# Changing a minibinder against CcmA

The target is the cell shape determination protein CcmA from Pseudomonadota.

Target sequence: MFTRDSKAPRIDTLIGKAARVHGDIEFQGGLHLDGHISGGVRAVEAPDATLSVSATGSIEGPVEVANVVLEGTVKGDIHATERVVLGPTARVEGNVYYGVIEMTLGAQIMGKLVRLAPKV

Starting binder sequence: SPLYILYVNYDGEEWKVVYEDNYLVIERDNIRISGPITLAELEALAAQNGVDEDDDDVDYRAERGGDPRAARIIARAAAVILDIWGIAAARRQ

Structure prediction before any mutation:
Amino acid sequence: MFTRDSKAPRIDTLIGKAARVHGDIEFQGGLHLDGHISGGVRAVEAPDATLSVSATGSIEGPVEVANVVLEGTVKGDIHATERVVLGPTARVEGNVYYGVIEMTLGAQIMGKLVRLAPKV
Amino acid sequence: SPLYILYVNYDGEEWKVVYEDNYLVIERDNIRISGPITLAELEALAAQNGVDEDDDDVDYRAERGGDPRAARIIARAAAVILDIWGIAAARRQ
């Protein structure tokens, strides 16, 4: 008997490895990115929205999503009001603004780690 | 395998460092850094930044730590990891 995956993320939007998006993306729920976005990525109306970027995925632009799970590359600042999880292949060229951050050895951040103030 | 529980002072803050079974955890407040790493790799990391071992440049205390030399290596490597990731820079102007 194996345990159910209690962290199985909801995926409402999938951008596949062959996709290249130019421009800003707004989403709700879960976005999983295997491809490339040149533009900003923002969750709307979703305090628990999740962006998941696989090792093949990349973003060139700002990220404003409550929960970010990164295995790939972000060239820009990350504003994650709740949580950032960086895998061993994660690369961030910019600042990371976080509520909680978990980093695996091997991840690289070329900017500052800035803790966001708790909600009033 | 021996269990190490250390409290490393880095840039005026105390960090909990746990090492067991070739797995390192460094944490404080809302930050956690973790992953597989051998003692030999920790030793190489601790030596890589040219920090003189005789200068007592790492400040830590052990709650659990079998071998004092290994504990010092683990603590020094943890400080190097924190420095690489710019943890102190989060409080700079």

All structures here are computer models, and every effect on binding is predicted from them rather than measured.

## Trial 1: Ile33Pro

Each trial is compared with the reference, the best design so far, which is initially the starting binder. Binder Ile33 rests against target Met103, and its two neighbours form backbone hydrogen bonds with a target strand.

With proline here, predicted affinity is much lower, and no reliable complex emerges. Proline lacks an amide hydrogen and restricts the backbone, so it probably distorts the pairing strand.

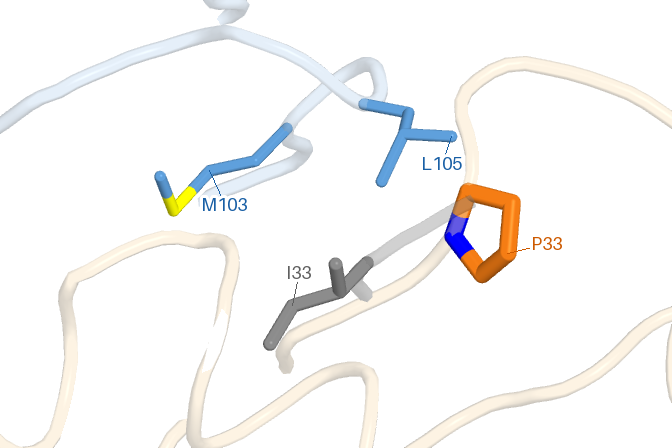
Ile33Pro beside target Met103 and Leu105, with the old side chain gray, the new one orange and target residues blue. These views use one predicted model apiece and draw its polar contacts as dashes; the discussion ignores those that don't recur across predictions.

## Trial 2: Trp85Leu

Trp85, on the binder's second helix, touches target Met103, Thr104 and Ala107. Leucine leaves predicted affinity about the same. It keeps only the Met103 contact, which suggests that tryptophan's wider reach adds little.

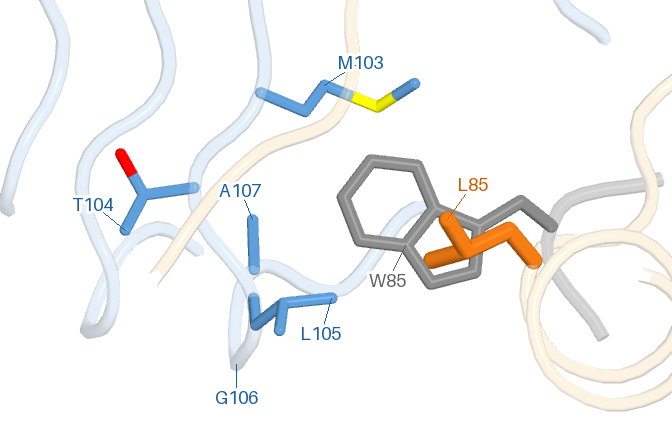
Trp85Leu near the target stretch from Met103 to Ala107.

## Trial 3: Gly35Val

Binder Gly35, in the pairing strand, grazes target Leu105. Predicted affinity falls sharply with valine, and the binder's placement becomes uncertain. There may be no room for a side chain, or the strand may need a backbone shape that favors glycine.

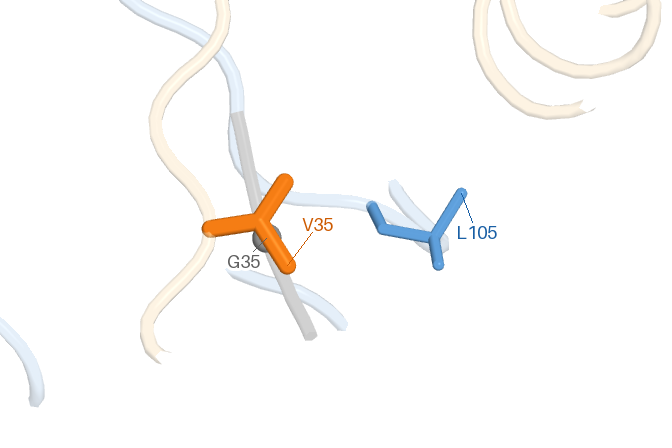
Gly35Val beside target Leu105.

## Trial 4: Asp29Tyr

Asp29, in a binder loop, forms a salt bridge with target Arg115. The tyrosine variant has much lower predicted affinity and no dependable binding geometry. Losing the negative charge is a plausible cause, though the bulky ring may also interfere.

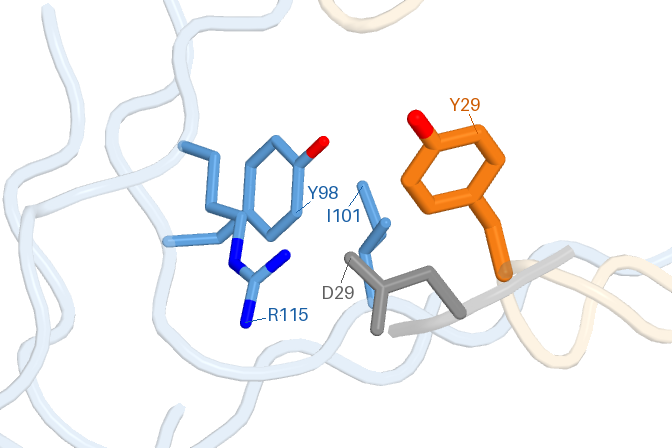
Asp29Tyr, laid onto the earlier design's pose, with target Tyr98, Ile101 and Arg115.

## Trial 5: Ala90Gly

Ala90, in a loop near the binder's C-terminus, makes slight contact with target Leu113. Removing its methyl group has little effect on predicted affinity. Glycine brushes target Lys112 instead, and neither contact seems to matter much.

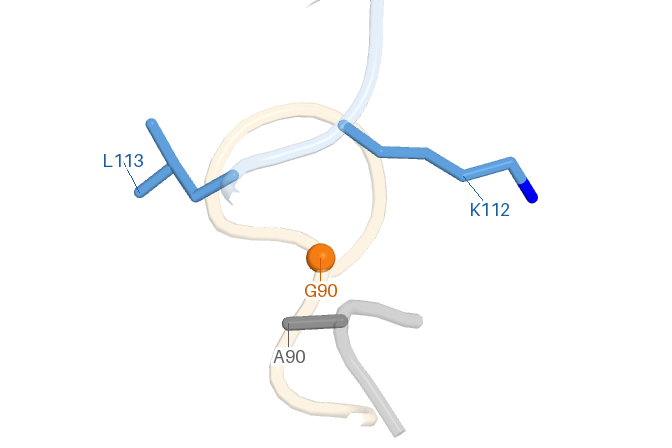
Ala90Gly near target Lys112 and Leu113.

## Trial 6: Arg32Val

Binder Arg32 forms backbone hydrogen bonds with target Ile101 and Met103 and lies against target Glu102. Predicted affinity is lower with valine. All of these interactions persist, so the contacts alone do not explain the drop. Arginine's positive charge may help near the acidic Glu102.

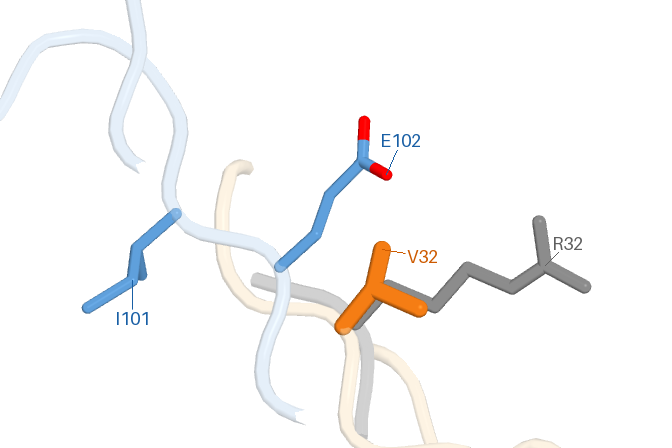
Arg32Val with target Ile101 and Glu102.

## Trial 7: Ser34Ile

The backbone of binder Ser34 hydrogen-bonds to target Met103 and Leu105. Isoleucine makes no clear difference to predicted affinity. It keeps those bonds and adds contact with target Glu102, which also gains a salt bridge to binder Arg32. The additions bring no evident benefit, so position 34 probably contributes mainly through its backbone.

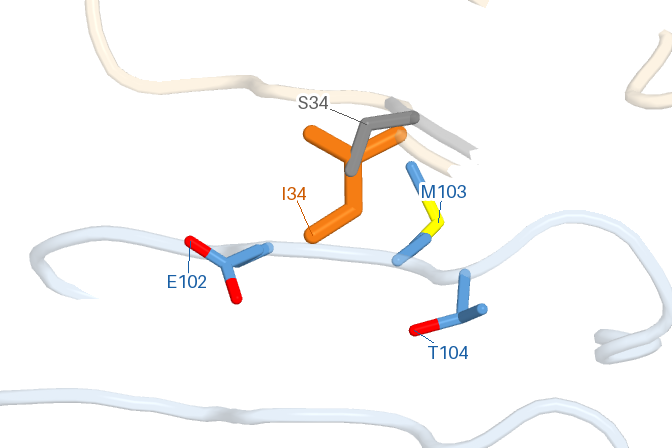
Ser34Ile alongside target Glu102, Met103 and Thr104.

## Trial 8: Gly35Phe

This change puts an aromatic ring where binder Gly35 lightly touches target Leu105. The result is far lower predicted affinity, with no trustworthy model of the complex. Valine and phenylalanine differ in size and shape yet fare alike, which strengthens the inference that this position needs glycine's small size or backbone freedom.

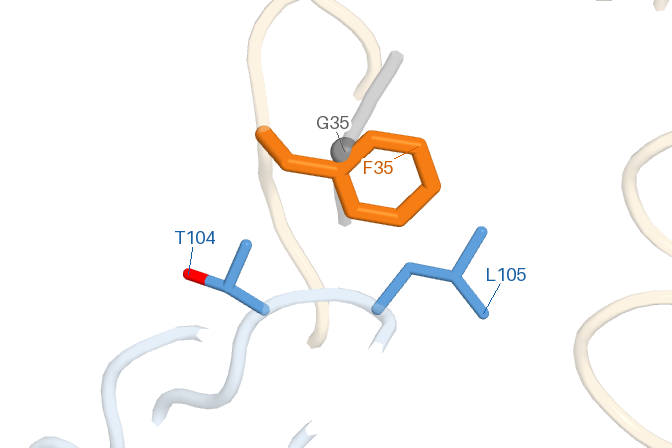
Gly35Phe next to target Thr104 and Leu105.

## Trial 9: Ala89Ser

Ala89, in a binder loop, has no consistent contact with the target. Predicted affinity holds roughly level with serine. The new residue just reaches target Gly111 and Lys112, apparently too lightly to help.

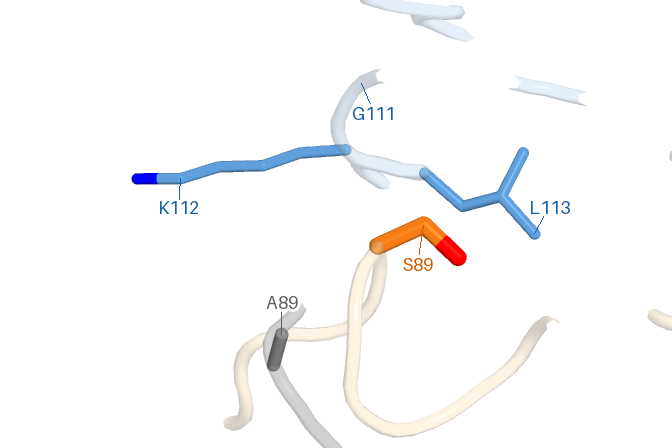
Ala89Ser near target Gly111, Lys112 and Leu113, with the old binder laid onto the new pose.

## Trial 10: Asn30Asp

Asn30, in a binder loop, touches target Val100 and Arg115 and hydrogen-bonds to Arg115 and the backbone of target Gly99. Its own backbone pairs with target Ile101.

Aspartate gives higher predicted affinity, and this variant becomes the reference. Asp30 keeps the Ile101 pairing and the Arg115 contact, now with a salt bridge. It trades Gly99 and Val100 for contact and a hydrogen bond with target Tyr98. Asparagine and aspartate are nearly the same size, so the gain likely comes from a second negative charge at Arg115, together with a good acceptor for the tyrosine hydroxyl.

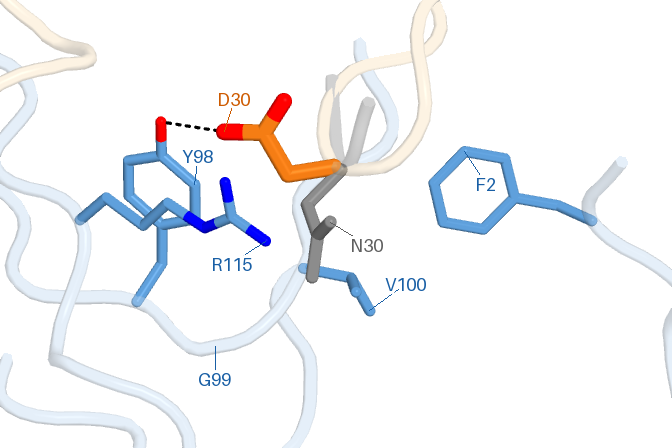
Asn30Asp among target Phe2, Tyr98, Gly99, Val100 and Arg115.

## Trial 11: Ile33Ser

In the new reference, binder Ile33 nestles against target Met103 and Leu105. Serine lowers predicted affinity. It forms a hydrogen bond to the Met103 backbone but loses both nonpolar contacts, which seems a poor exchange on this hydrophobic patch. The penalty is milder than proline's, perhaps because serine still allows a regular strand.

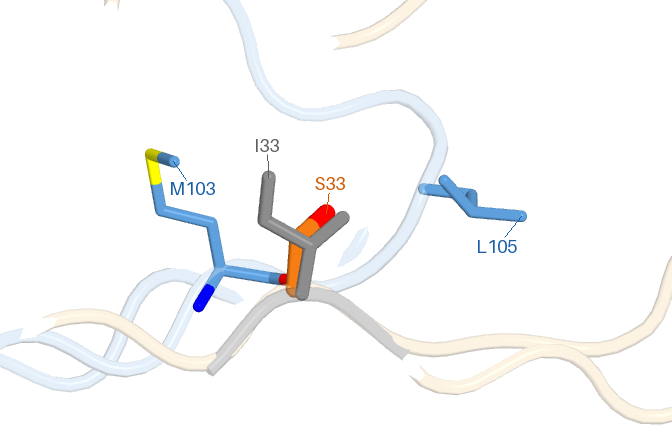
Ile33Ser facing target Met103 and Leu105.

## Trial 12: Arg28Asn

Arg28, in the binder's third strand, makes no lasting target contact. With asparagine, predicted affinity is essentially unchanged. Asn28 skims target Phe2, while binder Arg91 comes close to the like-charged target Arg115. These shifts appear to be minor or to cancel out.

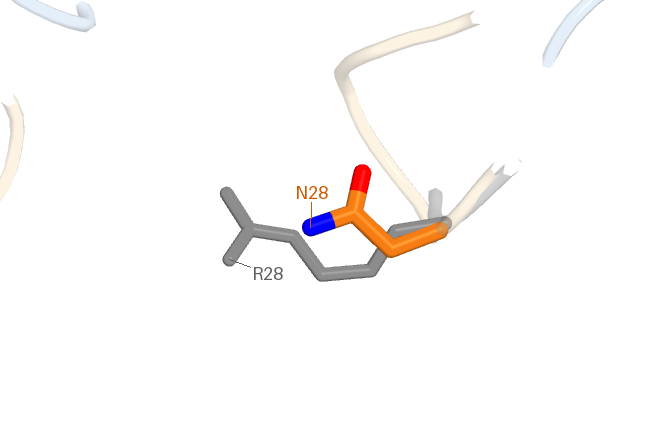
Arg28Asn, with no target residue close enough to draw.

## Trial 13: Asp30Gly

Binder Asp30 holds target Tyr98 by a hydrogen bond and target Arg115 by a salt bridge, and lies against both. Predicted affinity is lower with glycine. Only the backbone bond to target Ile101 survives at this position, and a new backbone hydrogen bond between binder Asp29 and Arg115 does not make up the loss. This supports the idea that the carboxylate drives the gain in trial 10, although glycine may also loosen the loop.

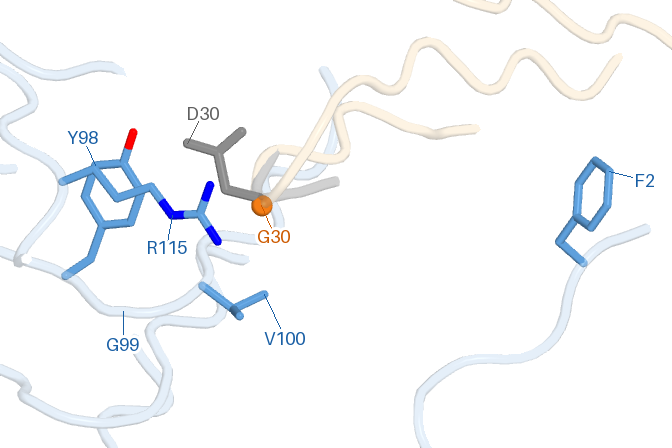
Asp30Gly with target Phe2, Tyr98, Gly99, Val100 and Arg115.

## Trial 14: Asp83Ala

Asp83 sits on the binder's second helix without regularly touching the target. Alanine yields similar predicted affinity. It also stays off the target, so this charge seems dispensable for the interface.

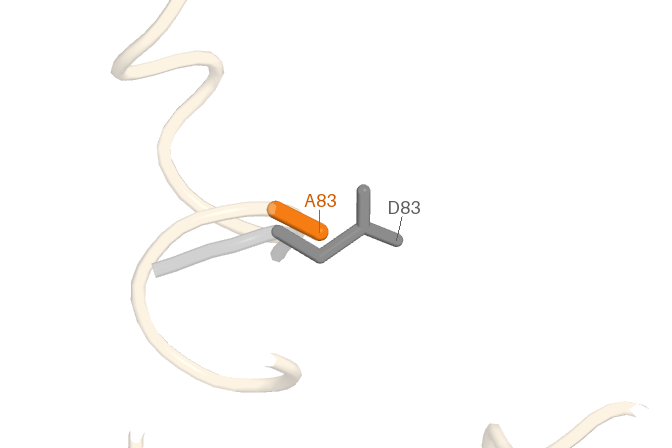
Asp83Ala, with no target residue near enough to show.

## Trial 15: Lys16Arg

Lys16, in the binder's second strand, has no stable partner on the target. Predicted affinity hardly moves with arginine. The change preserves the positive charge and creates no persistent contact, which probably explains the result.

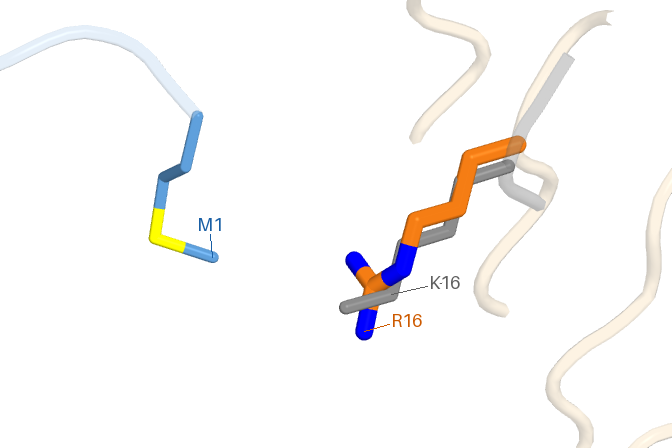
Lys16Arg with target Met1.

## Trial 16: Trp85Tyr

In the reference, binder Trp85 leans on target Met103 and Ala107. Predicted affinity is higher with tyrosine, and this variant becomes the reference.

Tyr85 retains both contacts and adds a hydrogen bond to the Ala107 backbone, presumably through its hydroxyl. Leucine performs about as well as tryptophan in trial 2, before Asn30Asp, so bulk alone seems unimportant. Tyrosine's likely advantage is that it covers nonpolar surface while reaching a polar backbone group.

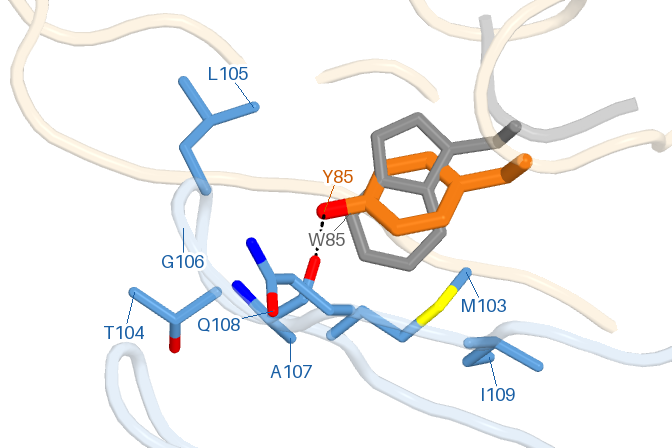
Trp85Tyr beside the target stretch from Met103 to Ile109.

## The resulting design

The best design carries Asn30Asp and Trp85Tyr. Its predicted affinity is higher than the starting binder's, and its interface is modelled with confidence.

Final binder sequence: SPLYILYVNYDGEEWKVVYEDNYLVIERDDIRISGPITLAELEALAAQNGVDEDDDDVDYRAERGGDPRAARIIARAAAVILDIYGIAAARRQ

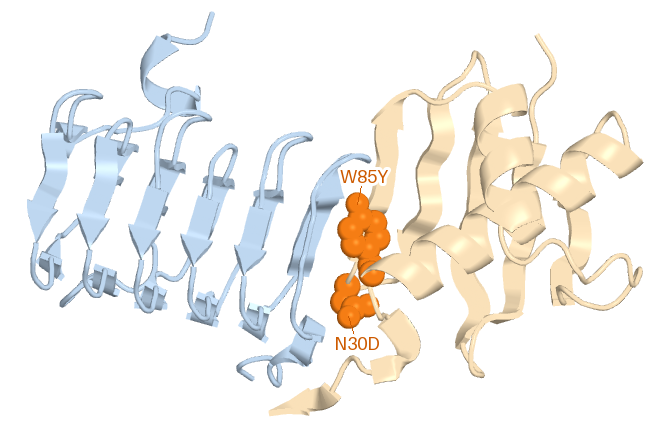
The whole final complex, with the target pale blue, the binder pale orange and the changed side chains as orange spheres.

## What the predictions favor against CcmA

The predictions favor a binder that pairs its backbone with target Ile101, Met103 and Leu105, here through binder positions 30, 32 and 34. Along this stretch, arginine is preferred to valine at 32, a hydrophobic isoleucine suits 33, and glycine suits 35. Position 34 accepts serine or isoleucine.

At one end of the pairing, aspartates at binder positions 29 and 30 meet target Arg115, with Asp30 also bonding to target Tyr98. At the other, binder Ile33, Ile37 and Ile81 gather around target Leu105, while Tyr85 covers target Met103 and bonds to the target backbone at Ala107. Binder Ile31 lies against target Tyr98 and Ile101, and binder Ala90 and the Arg91 backbone engage target Leu113. Positions 31, 37, 81 and 91 are untested, so their roles rest on the model alone.

The predictions argue against proline or a small polar residue at 33, bulky side chains at 35, and giving up either aspartate facing Arg115. The changes tried at binder positions 16, 28, 83, 89 and 90, which have little or no target contact, make little predicted difference.